Designing a minibinder for a PIN domain protein

The target is a PIN domain-containing protein from Microbacteriaceae: MSVFADSSAVVRLCADEEGHEHLRSLDAMVVSAIVRVEVPAAVWRKNRMGEPDAQDARTLVQAFEHDLAGPTGRLVTLQLTNEVLERAAELTAIHGLRTHDVVQLASARAAWLIDPTCSTFAVFDGELSVAVAREGFAILP

The starting design is a 90-residue minibinder: MSAERRRRLREFKRRLYREAERRYGGNPRLMEAFRLMVEGIAIVDFGKLVRMIAREAERGEVSEEYLRLVFFVHERFREFERREDERERR

Predicted complex (target, then binder):
């Protein structure tokens, strides 16, 4: 079984935050290509708020990048194709989501169609989690 | 990517779609998954997708037919890229 993870879930996994234990047991997670930007941005936002310090933030981003780009990394990336973007645009009529959230939802729908075991969505954002559930995903945590 | 490579890619995809329709056209779910893979493949990530689905198949979570579809797409794209690399050397 694979799980689609949004950027909030990936950040929690990388930062070893509470609630990630279930995610840590997974061999692989599917993500949108947008996490390439979203995850480092979140890490540096946390740094500007006080923790982690700059060296720890760099280490976290590097580990994330290895997990994303490395051939043995856990993150399987779906690209932002025209198909995904067209589906995301349609979803804006249904869900009042921010741009990056609706793109991740559209990516998750594509992931589920590609891999029928990818019917669970790891998310910690309250608005995205409501939309994800309405689209028929099981939610983690 | 050059205009000629883009044209060859479109022709390759057209042929690939015809072959997939022959093999999987009676299964709308497989054809939709095929389309999404073909239109969504980033070369770097497809090997990881193949490995992920192969592990799921080992656990009995996906059918062998689905795994064969994934390998079919992967092998065709690898062959297309090999031929493009040969053209660049000439």
């Amino acid at each position: 079984m694979s799980v689609f993870a949004d950027s909030s879930a990936v950040v929690r996994l990388c930062a070893d935050e509470e609630g990630h234990e279930h995610l840590r047991s997974l061999d692989a997670m599917v993500v949108s290509a947008i996490v390439r930007v979203e995850v480092p941005a979140a890490v540096w936002r946390k740094n500007r708020m006080g923790e982690p310090d700059a060296q720890d933030a760099r280490t976290l981003v590097q580990a994330f990048e290895h997990d994303l780009a490395g051939p043995t990394g856990r993150l399987v990336t779906l690209q932002l194709t025209n198909e995904v973007l067209e589906r995301a645009a349609e979803l804006t009529a249904i869900h009042g989501l921010r741009t990056h959230d609706v793109v991740q939802l559209a990516s998750a729908r594509a992931a589920w169609l590609i891999d029928p075991t990818c019917s669970t969505f790891a998310v910690f954002d309250g608005e995205l989690s409501v939309a994800v559930a309405r689209e028929g995903f099981a939610i983690l945590p | 990517m050059s205009a000629e490579r883009r044209r060859r890619l479109r022709e390759f995809k057209r042929r690939l779609y015809r072959e997939a329709e022959r093999r999987y056209g009676g299964n709308p779910r497989l054809m939709e998954a095929f389309r999404l893979m073909v239109e969504g493949i980033a070369i770097v990530d497809f090997g990881k997708l193949v490995r992920m689905i192969a592990r799921e198949a080992e656990r009995g979570e996906v059918s062998e037919e689905y795994l064969r579809l994934v390998f079919f797409v992967h092998e065709r794209f690898r062959e297309f890229e090999r031929r493009e690399d040969e053209r660049e050397r000439r």

All structures and binding effects here come from modeling, and none has been tested experimentally.

The binder's second helix rests L36 and M37 against target I114. Along its third helix, K48 and R51 hydrogen-bond to the target backbone around P71, M52 lies against target S2, A28 and V30, and R59 forms a salt bridge with target D27. Binder E56 and E61 hold the start of the target chain, while Y66, in the fourth helix, bonds to the backbone of target I114. Each trial swaps binder residues in the working design, the best so far.

1. Would skipping L to Y at position 36 mean missing a better binder? Result: No, predicted binding is about the same. Tyrosine keeps leucine's contacts with target E83, L113 and I114, adds a hydrogen bond to E83 and reaches A110. Binder K48 loses its bond to target D67, so gains and losses may cancel. L36 stays.

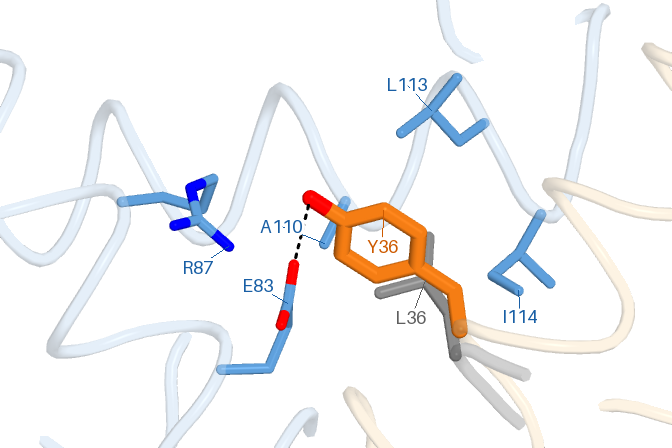
L to Y at position 36 beside target E83, L113 and I114, with the old side chain gray, the new one orange and the target blue. Dashes in these pictures mark polar contacts in a single prediction; the text counts only contacts that most of the models share.

2. How does G to Y at position 40 change affinity? Result: It probably lowers it. Glycine, in the second helix, only grazes the target, whereas tyrosine lies against target L78, T81 and I114. Binder L36, M37 and A42 each give up contact, suggesting that the ring displaces its neighbors.

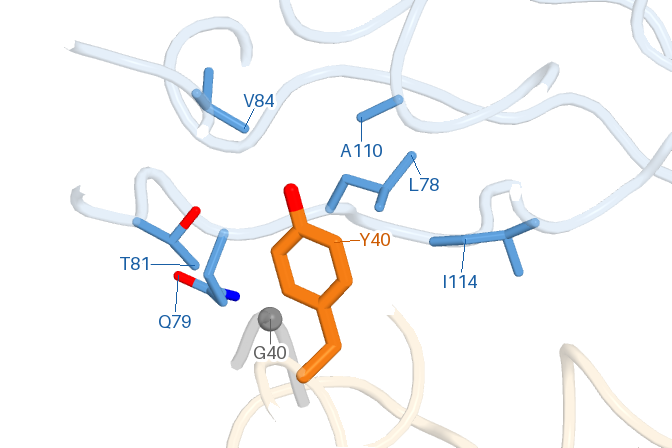
G to Y at position 40, with target L78, T81 and I114.

3. Should I expect A to F at position 33, with R to L at position 59, to boost binding? Result: No, expect a decline. A33 sat at the edge of target L113 and I114, and R59 paired with target D27. The variant cannot be placed reliably, and either crowding or the missing charge could be responsible.

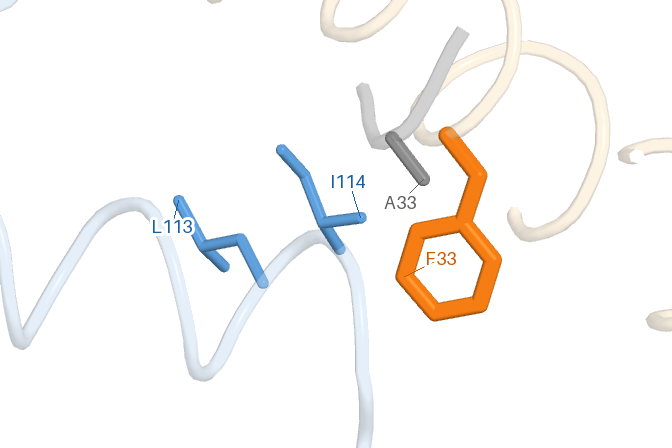
A to F at position 33, near target L113 and I114.

4. Does K to M at position 48, with E to M at position 61, make a poorer binder? Result: Yes, far poorer by prediction, with no dependable bound structure. Methionine's side chain cannot replace lysine's hydrogen bonds to the backbone of target D67, L68, G70 and L75. Loop residue E61 had also bonded to target M1, so neither swap can be singled out.

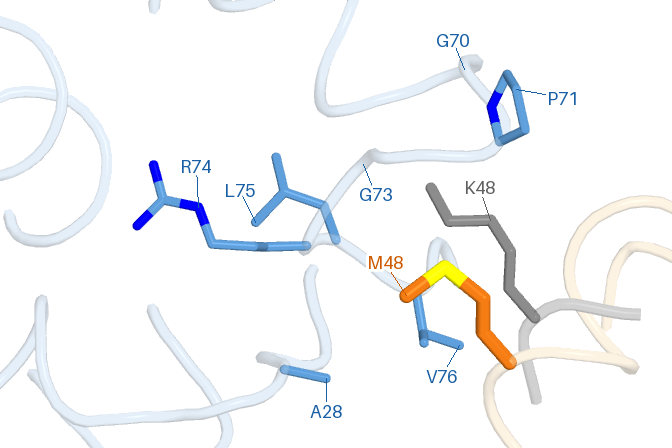
K to M at position 48, with target G70, P71 and L75.

5. Would passing over L to P at position 36, with G to Q at position 40, mean missing a better binder? Result: Yes, the pair is predicted to bind better and enters the working design. Proline leaves target E83 but still touches L113 and I114. Glutamine reaches target L78 and bonds to the backbone of Q79. A flexible polar side chain may suit this edge, though the credit cannot be divided.

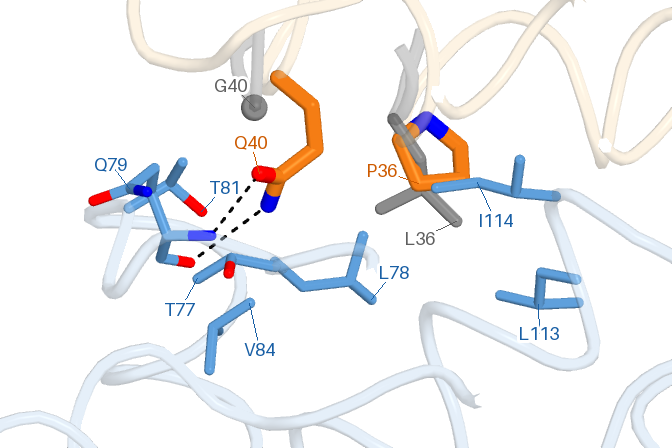
L to P at position 36 and G to Q at position 40, with target L78, Q79, L113 and I114.

6. What does E to W at position 56 do to affinity? Result: It probably lowers it sharply. Glutamate hydrogen-bonded to target S2 and T117, despite the nearby negative charge of target D115. The variant has no trustworthy placement, perhaps because tryptophan is too bulky here.

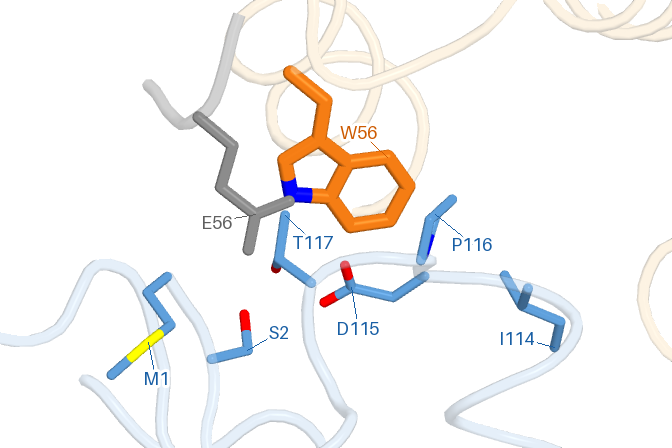
E to W at position 56, with target S2, D115 and T117.

7. Should I expect a boost from R to L at position 55 together with E to W at position 56? Result: No, a decline is likely. R55 only brushed target D27, and leucine finds no lasting partner. Tryptophan now bonds to target S2, D115 and T117, but binder L49, M52 and E61 lose packing, which may outweigh those bonds.

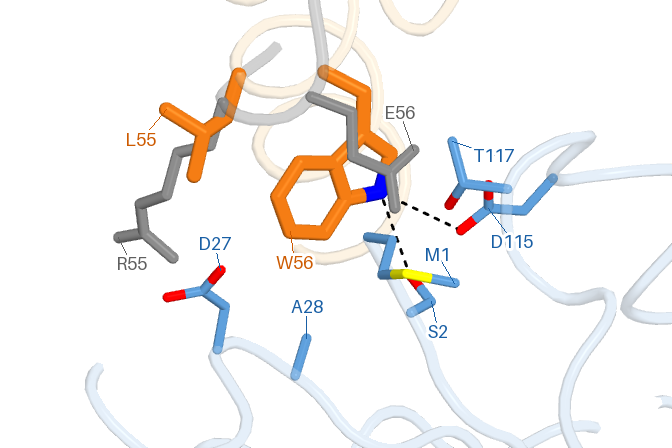
R to L at position 55 and E to W at position 56, with target S2, D27, D115 and T117.

8. Is the variant with only R to L at position 59 a poorer binder? Result: Yes, it is predicted to be much poorer, and its position on the target is uncertain. Leucine cannot form arginine's salt bridge with target D27, which suggests that this charge pair helps secure the working design.

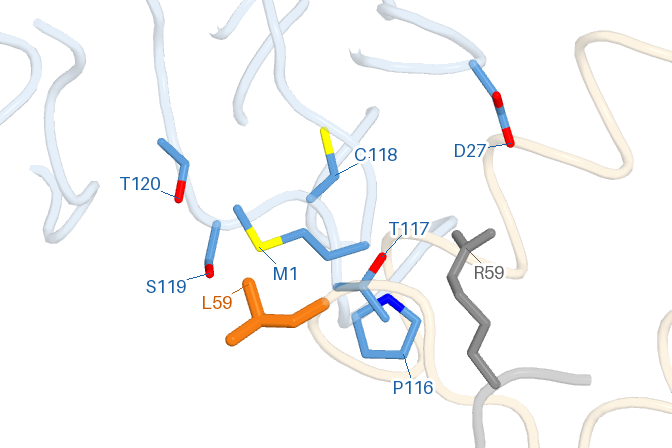
R to L at position 59, overlaid near target D27 and T117.

9. Would leaving out A to F at position 33, with Y to W at position 66, mean missing a better binder? Result: No, computed binding falls steeply, and no convincing complex emerges. Both original residues contacted target I114, with Y66 also resting on target P116. Either larger ring might crowd this patch.

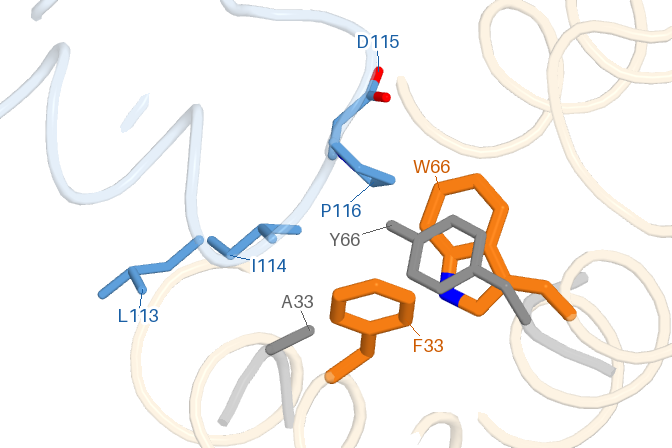
A to F at position 33 and Y to W at position 66, with target L113, I114 and P116.

10. How does K to Y at position 48, with E to V at position 56, change affinity? Result: It probably drops greatly, and the binding arrangement is unresolved. The swaps remove the lysine amine that bonded to the target backbone around G70 and the glutamate that bonded to target S2 and T117. Either change could matter.

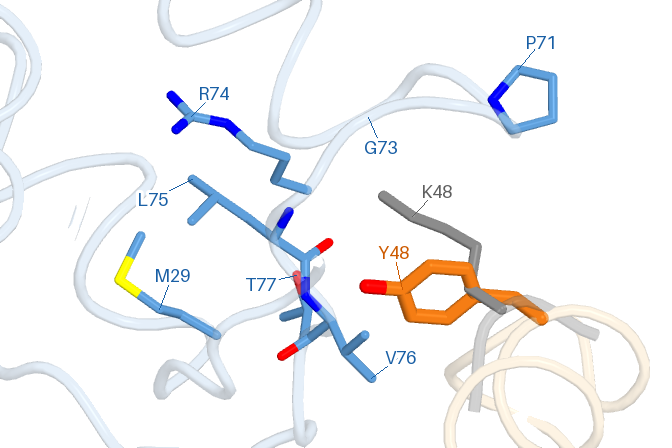
K to Y at position 48, overlaid near target P71, G73 and L75.

11. Should I expect V to S at position 44, with I to L at position 53, to boost binding? Result: Yes, a large boost is likely, and both swaps carry forward. In the third helix, V44 skimmed target T77 and Q79, while serine makes no persistent contact. Leucine settles against target D115, which isoleucine only grazed. Binder Q40 shifts to a backbone-to-backbone bond with target Q79 and a hydrogen bond with T81. Better seating may explain the gain, but neither swap is isolated.

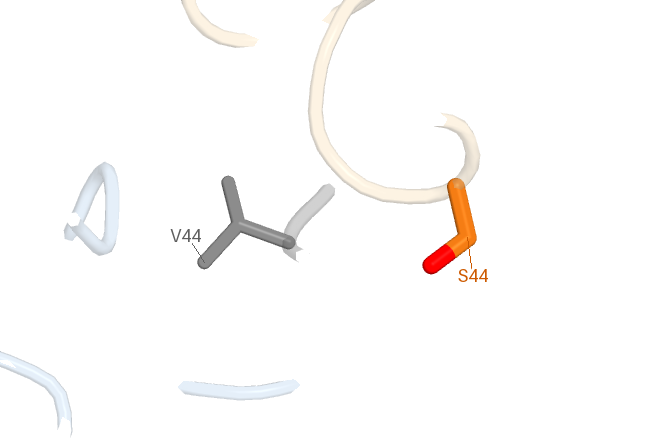
V to S at position 44 in an overlay, with no target residue near enough to draw.

12. Does I to E at position 43 make a poorer binder? Result: Yes, according to the prediction. Isoleucine had no stable contact, and glutamate now touches target Q79 and T81. However, binder Q40 loses its newly acquired bonds and M37 leaves target I114, so the added contact seems to disturb a better arrangement.

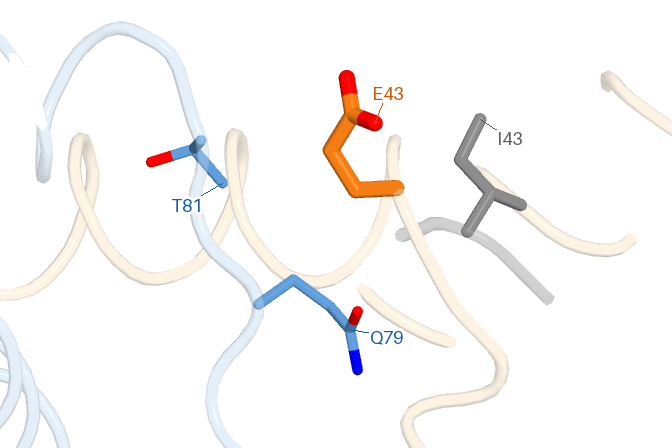
I to E at position 43, overlaid beside target Q79 and T81.

13. Would setting aside E to S at position 56 mean missing a better binder? Result: No, modeled binding is about equal, and E56 stays. Serine hardly reaches target M1, S2 and T117, giving up glutamate's hydrogen bonds. It also removes a negative charge beside target D115, which may compensate.

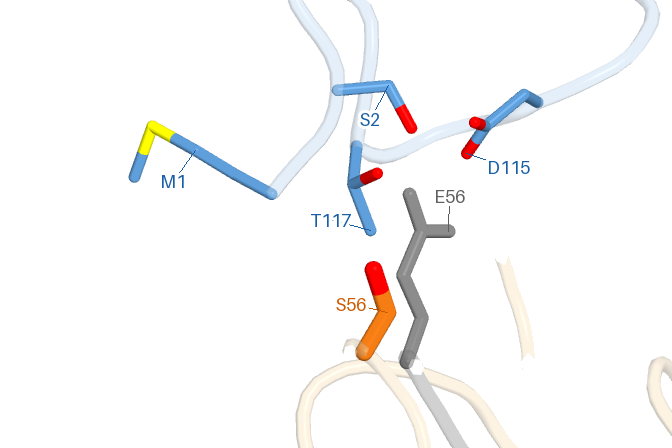
E to S at position 56, with target M1, S2, D115 and T117.

14. What happens to affinity with A to I at position 33 and D to W at position 45? Result: It probably falls a long way, leaving no reliable placement. A33 lay just beside target L113 and I114, and D45 bonded to the backbone of target T77. Added bulk at either site, or loss of that bond, could be the cause.

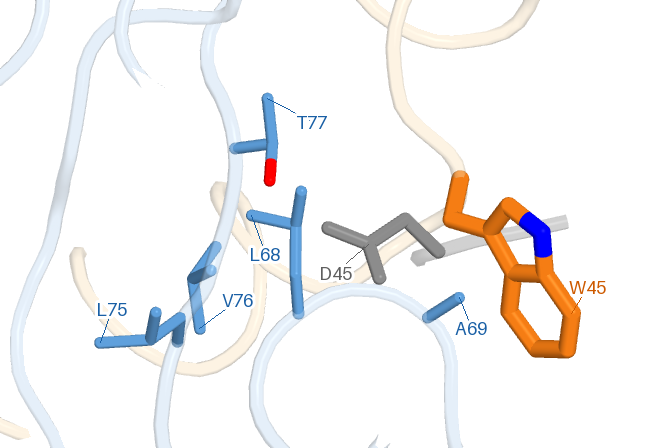
D to W at position 45, overlaid near target V76 and T77.

15. Should I expect E to Y at position 32, with E to P at position 61, to help binding? Result: No, expect a large decline and an uncertain fit. E32 rested on target L113, and E61 bonded to the backbone of target M1. Proline cannot make that side-chain bond and may reshape the loop, though tyrosine could also contribute.

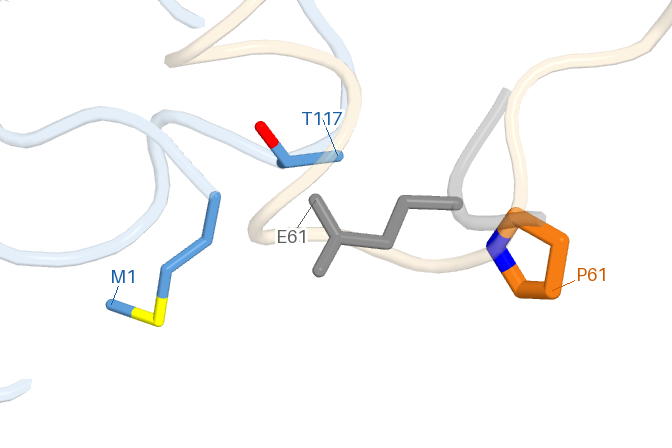
E to P at position 61, overlaid near target M1 and T117.

16. Is the variant with Y to H at position 66 a poorer binder? Result: No, it is predicted to bind better, and the swap is kept. Histidine, like tyrosine, bonds to the backbone of target I114 and rests on P116. Its smaller ring may fit more easily, but the contacts do not explain the gain.

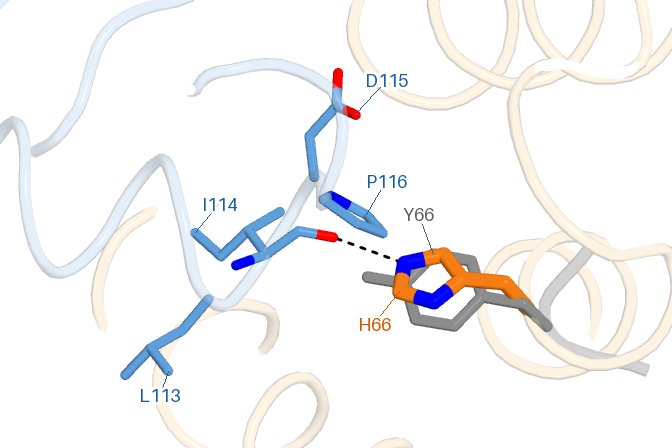
Y to H at position 66, with target I114 and P116.

The best design carries P36, Q40, S44, L53 and H66 and is predicted to bind far better than the start: MSAERRRRLREFKRRLYREAERRYGGNPRLMEAFRPMVEQIAISDFGKLVRMLAREAERGEVSEEHLRLVFFVHERFREFERREDERERR

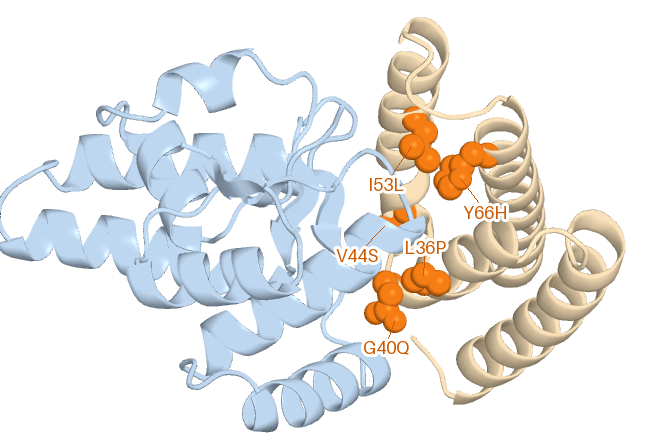
The final complex, with the target pale blue, the binder pale orange and the changed side chains as orange spheres.

What does this target want from a binder? The predictions favor nonpolar packing around target I114, supplied by binder P36, M37, I41 and L49, with M52 and L53 against target D115. They favor polar groups that meet the target backbone at D45, K48, R51, E61 and H66, and glutamine at position 40 beside target Q79 and T81. Arginine near target D27 also appears useful: removing R59 is costly in the model, although R55 makes that salt bridge in the final design. Position 56 tolerates glutamate or serine.

The predictions argue against tyrosine at binder position 40, glutamate at 43 and tryptophan at 56. Enlarging A33 or replacing K48 or E61 also looks unfavorable, though these were tried only in pairs. Above all, they favor side chains that fit without costing their neighbors contact with the target.